Student: The target is a bacterial methyltransferase, possibly just one domain of it.

Target sequence: MIETDAVKMYSVNQKMETKDLIPEFISEVKGFLAEEEGLKLFELAFEACSLGPCLEVGSFCGKSTVYLGIACKIKGKTLFTIDYHRGSEEQQPGQIYFDSDLLDSRTGLIDSFPYFRTTIQKAGLEEVVVPMITKSNVAARDWATPLGLVFVDGGHTLV

Starting minibinder: MYAILSIARGIFEADPESAELALKLLLKSIEEFIKDASDEEREEYEKMLEEVRELLEEVEKRR

All structures and binding outcomes here are computed predictions, not assay results.

In the first trial, how do you rate changing the binder's glutamate 13 to threonine?

Tutor: Most likely neutral for predicted binding. The starting design has no reliably modelled placement on the target, and the new loop residue Thr13 only grazes the target's Gly154. The start remains the running best.

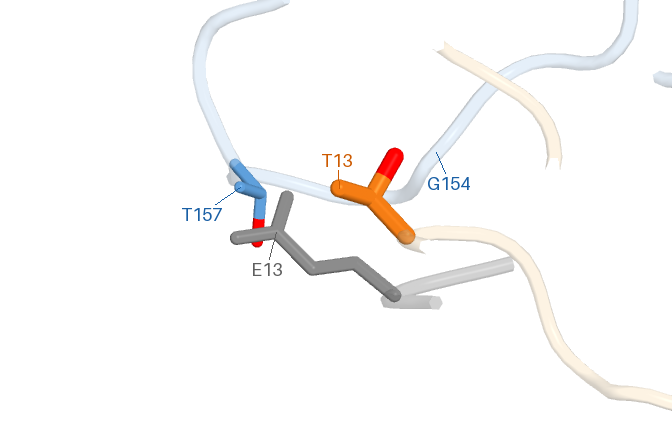
Glutamate 13 to threonine near the target's Gly154 and Thr157, with the old side chain gray, the new one orange and target residues blue. Here and below, any dashes link polar atoms that lie close in one sampled model; the text goes by what most predictions agree on, which may be fewer bonds.

Student: How does the binder fare with glutamate 17 to histidine, leucine 21 to glutamine and lysine 28 to valine?

Tutor: It is predicted to fare worse. All three lie in the first helix, but neither version settles convincingly on the target, so contacts cannot explain the loss.

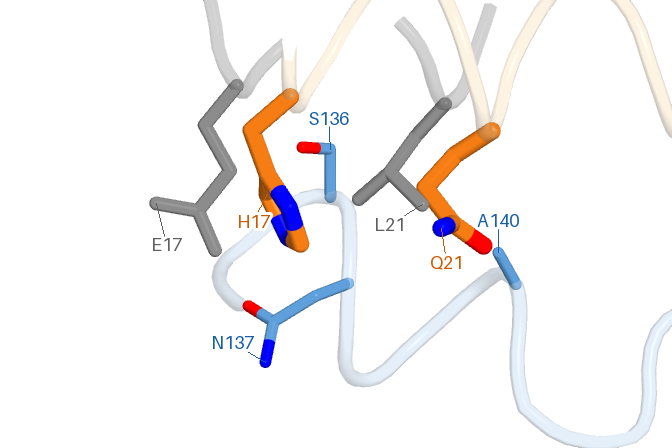
Leucine 21 to glutamine and glutamate 17 to histidine, with the target's Ser136, Asn137 and Ala140.

Student: Is leucine 25 to phenylalanine with phenylalanine 33 to leucine worth synthesizing for tighter binding?

Tutor: No, it is expected to bind worse. This trades large and smaller hydrophobic side chains along the first helix, with no dependable contacts to interpret.

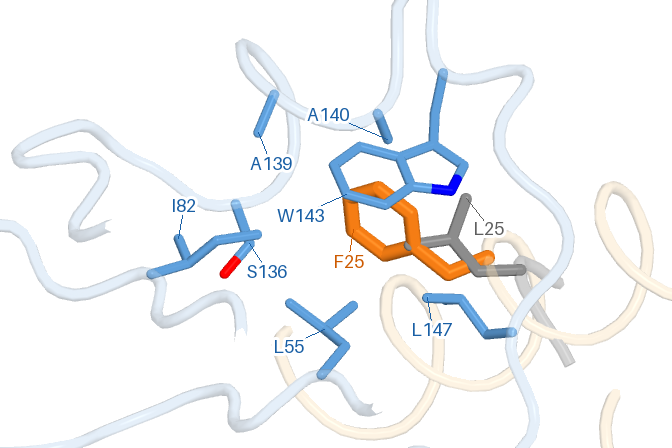
Leucine 25 to phenylalanine, with the target's Leu55, Ala140 and Trp143.

Student: How does phenylalanine 33 to leucine alone compare with the running best?

Tutor: Its predicted affinity falls short. The placement is still uncertain, but this isolated change suggests that the aromatic ring is useful.

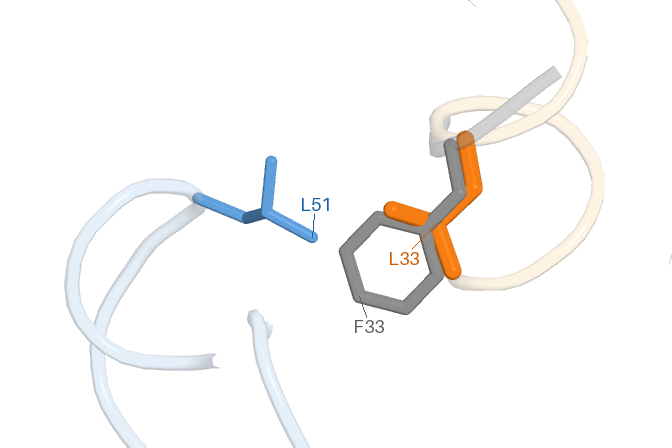
Phenylalanine 33 to leucine near the target's Leu51, with the old binder laid onto the new pose.

Student: Rate alanine 19 to leucine together with alanine 22 to glutamate.

Tutor: Most likely harmful to predicted binding. Both enlarge small residues in the first helix, and one adds a charge, but without a credible pose the cause is unclear.

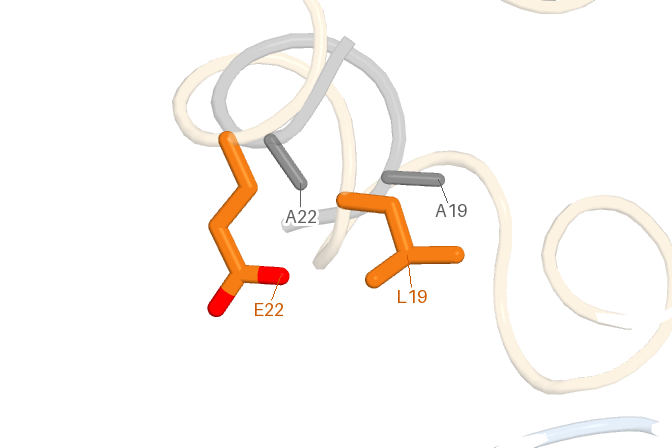
Alanine 22 to glutamate and alanine 19 to leucine, with the old binder laid onto the new pose and no target residue close enough to draw.

Student: How does leucine 25 to isoleucine with serine 29 to threonine fare?

Tutor: Worse, by prediction. Both new side chains branch near the backbone, which helices tend to dislike, but no trustworthy contacts emerge and neither change can be singled out.

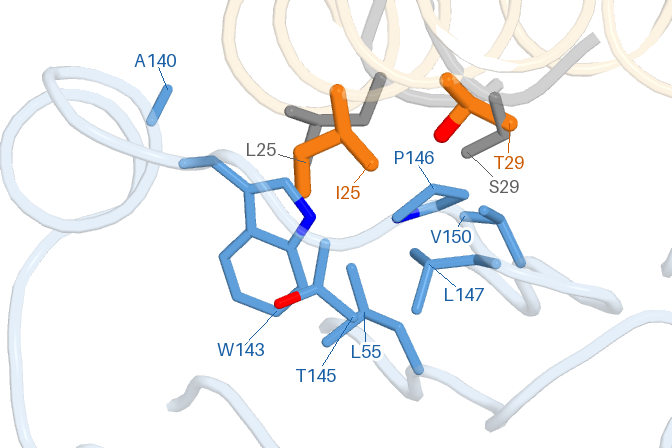
Leucine 25 to isoleucine and serine 29 to threonine, with the target's Leu55, Trp143, Pro146 and Leu147.

Student: Would leucine 5 to isoleucine be worth making?

Tutor: Probably not; computed binding looks unchanged. The binder's strand keeps a similar hydrophobic side chain, and its placement remains unresolved.

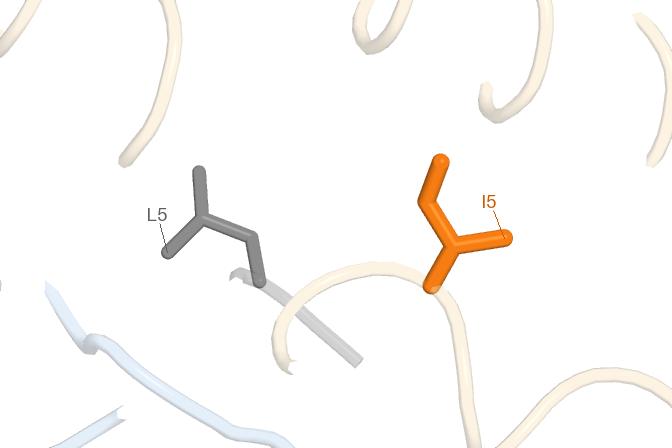
Leucine 5 to isoleucine, with the old binder laid onto the new pose and no target residue close enough to draw.

Student: How does glutamate 13 to lysine compare?

Tutor: It closely matches the running best in predicted affinity. Lys13 rests against the target's His156, yet reversing the charge brings no clear gain. With threonine also neutral, this position seems tolerant.

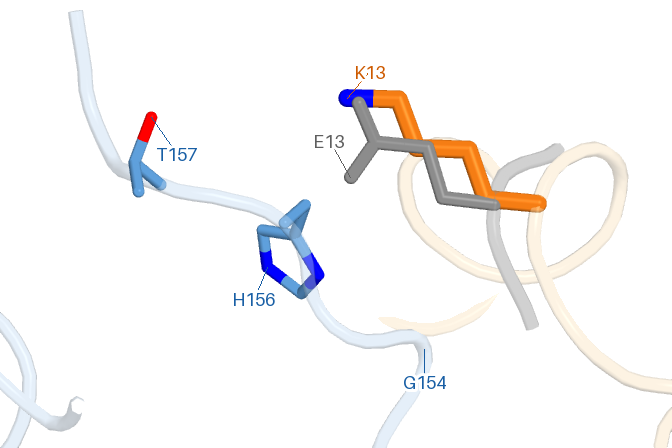
Glutamate 13 to lysine, with the target's Gly154, His156 and Thr157.

Student: Rate alanine 8 to threonine plus serine 18 to aspartate.

Tutor: Highly beneficial, the predictions say, and this becomes the running best. Where there was no reliable pose, Asp18 in the first helix now packs against the target's Val57 and hydrogen-bonds to its Ser136. Thr8, in a loop, makes no consistent target contact. A carboxylate is a good hydrogen-bond acceptor and may help fix the helix in place, though the two changes cannot be credited separately.

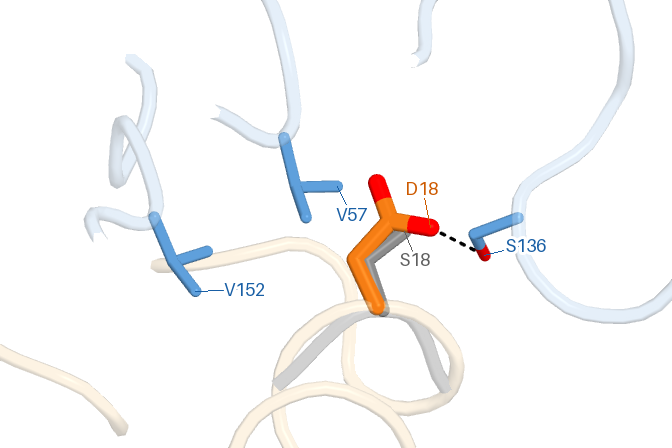
Serine 18 to aspartate, with the target's Val57, Ser136 and Val152.

Student: From there, how does isoleucine 4 to methionine with alanine 14 to tyrosine fare?

Tutor: Worse, as modelled. The strand's Ile4 brushed the target's Gly148, while Met4 holds no contact. The loop's Ala14 skimmed the target's Val152, Asp153 and Gly154, while Tyr14 lies against Gly154 and Gly155. The binder shifts and gains packing on the target's Leu44, Val150 and Phe151, so added contact does not guarantee improvement.

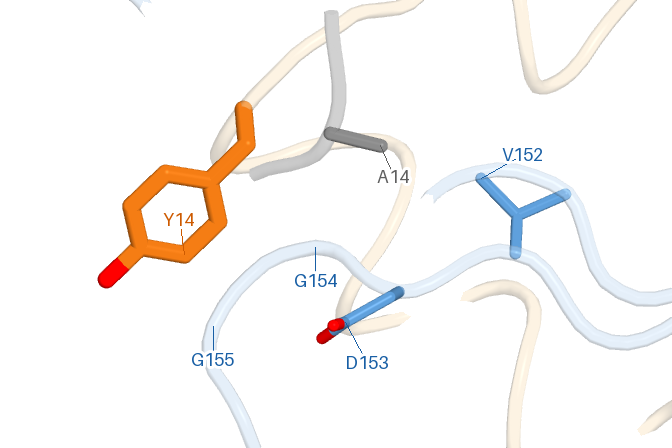
Alanine 14 to tyrosine, with the target's Val152, Asp153, Gly154 and Gly155.

Student: Is it worth synthesizing glutamate 13 to proline, glutamate 17 to glycine and serine 29 to glutamate together?

Tutor: No, it is predicted to bind far worse, and the defined pose is lost. Glu13 and Glu17 only grazed the target's Gly154 and Ser136, but Ser29 packed on its Pro146 and Leu147 and hydrogen-bonded to the Leu147 backbone. Glutamate may not fit that spot; glycine could also loosen the helix, or proline strain the loop.

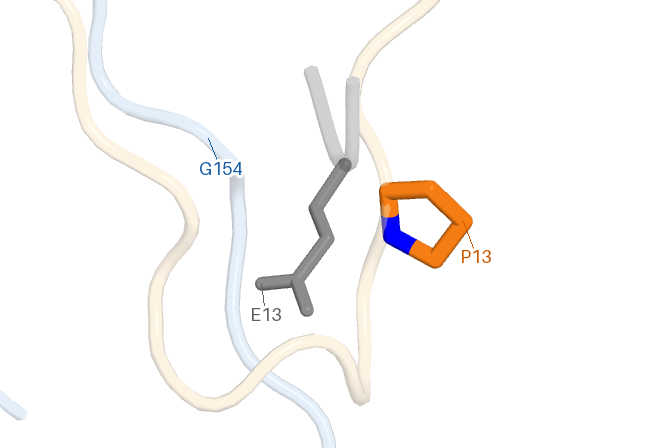
Glutamate 13 to proline near the target's Gly154, with the variant laid onto the earlier design's pose.

Student: How does glutamate 13 to alanine with alanine 14 to leucine compare?

Tutor: It falls short in expected affinity. Ala13 loses the faint contact with the target's Gly154, Leu14 presses on its Val152 and Gly154, and the binder shifts. Both larger residues tried at 14 accompany a shift and a loss, hinting at limited room, though neither was tried alone.

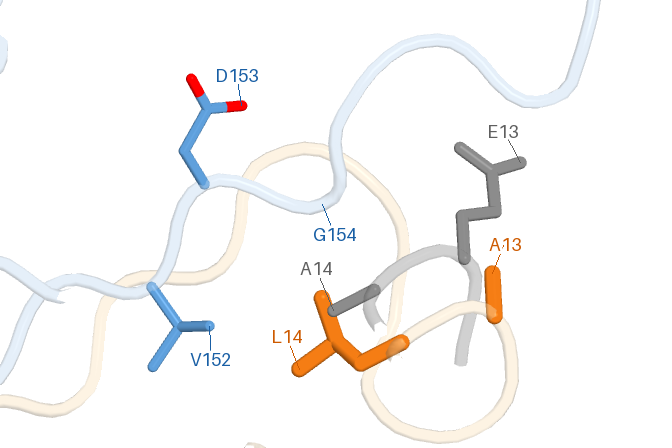
Alanine 14 to leucine and glutamate 13 to alanine, with the target's Val152, Asp153 and Gly154.

Student: Rate alanine 19 to valine.

Tutor: Most likely neutral in computed binding, so it is not kept. Ala19 had no stable contact, and Val19 just reaches the target's Val152. The binder's Ala22 gains packing on the target's Val150 while its Leu25 leaves Ala140, perhaps an even trade.

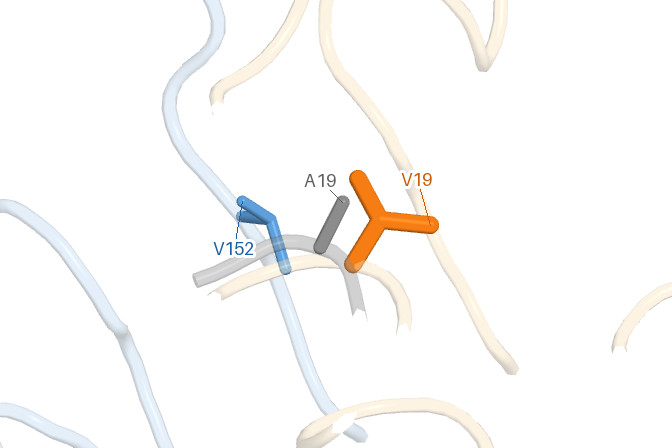
Alanine 19 to valine, with the target's Val152.

Student: How does phenylalanine 33 to tyrosine with tyrosine 45 to phenylalanine fare?

Tutor: It is predicted to fare better, and both changes carry forward. Tyr33 keeps the old ring's packing on the target's Leu51, Pro146 and Leu147 and adds hydrogen bonds to their backbones. In the second helix, Tyr45 hardly reached Leu51, whereas Phe45 packs against it. Plausibly, one hydroxyl arrives where it has partners and another leaves a greasy contact, but either change could account for the gain.

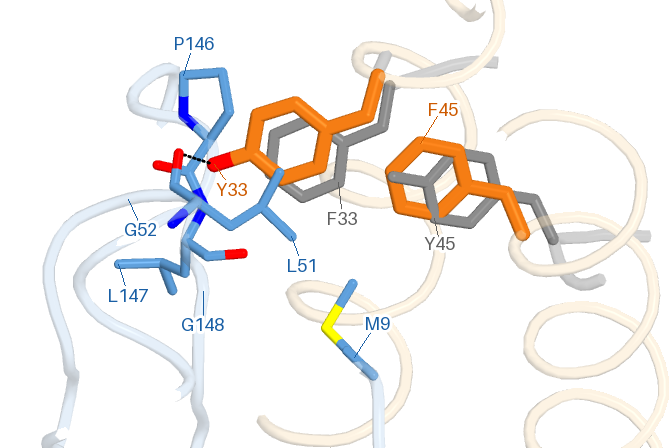
Phenylalanine 33 to tyrosine and tyrosine 45 to phenylalanine, with the target's Leu51, Pro146 and Leu147.

Student: Are tyrosine 2 to leucine, leucine 21 to alanine and leucine 25 to isoleucine worth making together?

Tutor: Yes, likely so: predicted binding improves, giving a new running best. Binder position 2 makes no lasting contact either way. Ala21 stays on the target's Ser136 but gives up Asn137, and Ile25 adds the target's Leu55 to its contacts with Ala140 and Trp143.

The binder shifts, and its Ser29 stops packing on Leu147. Its Glu17 backbone now hydrogen-bonds to the target's Ser136, and its Lys28 to the backbones of Ala140 and Arg141. A smaller residue at 21 may let the helix seat better. Isoleucine 25 also appeared in a losing pair, so its value may depend on context.

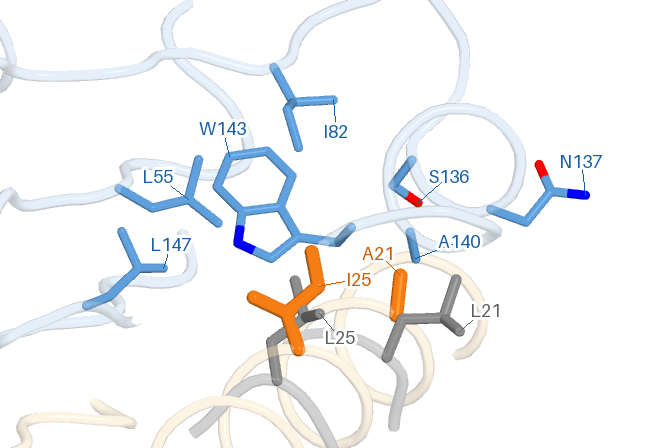
Leucine 25 to isoleucine and leucine 21 to alanine, with the target's Leu55, Ser136, Asn137, Ala140 and Trp143.

Student: How does alanine 3 to proline compare?

Tutor: It outperforms the running best in predicted affinity and is kept. Ala3, in a loop, had no steady contact, while Pro3 packs on the target's Leu51. As the binder shifts, its Met1 gains the target's Glu47 and Leu51, and its Ile4 gains Leu44, though Tyr33 loses its hydrogen bonds to Leu51 and Pro146. Proline's rigid, nonpolar ring probably helps hold the binder's tip against this largely hydrophobic helix.

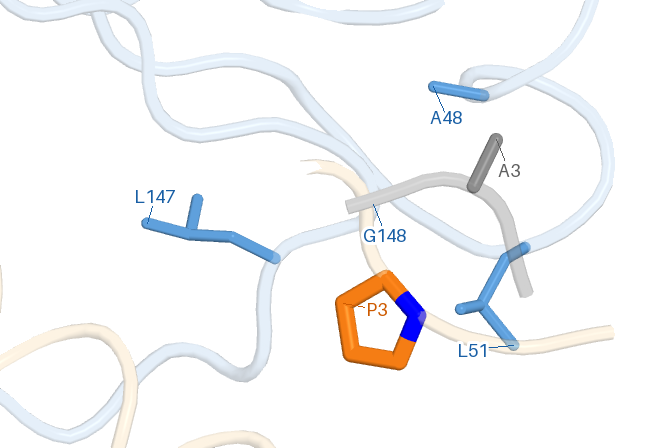
Alanine 3 to proline, with the target's Ala48, Leu51, Leu147 and Gly148.

Student: Which design is best overall?

Tutor: That last one, with a confidently modelled interface and far better predicted binding than the start: MLPILSITRGIFEADPEDAEAALKILLKSIEEYIKDASDEEREEFEKMLEEVRELLEEVEKRR

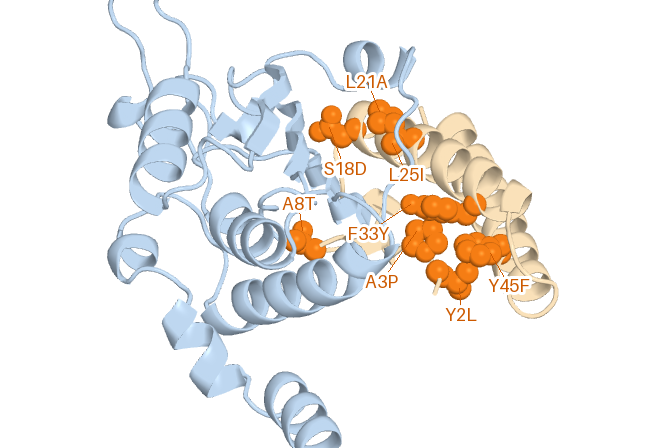
The final complex, target pale blue and binder pale orange, with side chains that differ from the start as orange spheres.

Student: What does this target want from a binder?

Tutor: The predictions favor a strand with a helix alongside. The binder's Ile4, Ser6 and Thr8 pair through backbone hydrogen bonds with the target's Gly148, Val150 and Val152. Nonpolar Met1, Pro3 and Ile4 cover the target's helix from Leu44 to Leu51, while Leu5, Ile7 and Leu26 pack on its Val150 and Val152.

Along the binder's helix, they favor aspartate at 18 for the target's Ser136, a small residue at 21, and an aliphatic one at 25 against Leu55, Ala140 and Trp143. Lys28, Ser29 and Tyr33 supply hydrogen bonds to the target's backbone, with the ring at 33 packing on Leu51, Pro146 and Leu147.

They disfavor leucine at 33. More tentatively, since these came with other changes, they argue against bulk at 14, glutamate at 29, and proline at 13 or glycine at 17.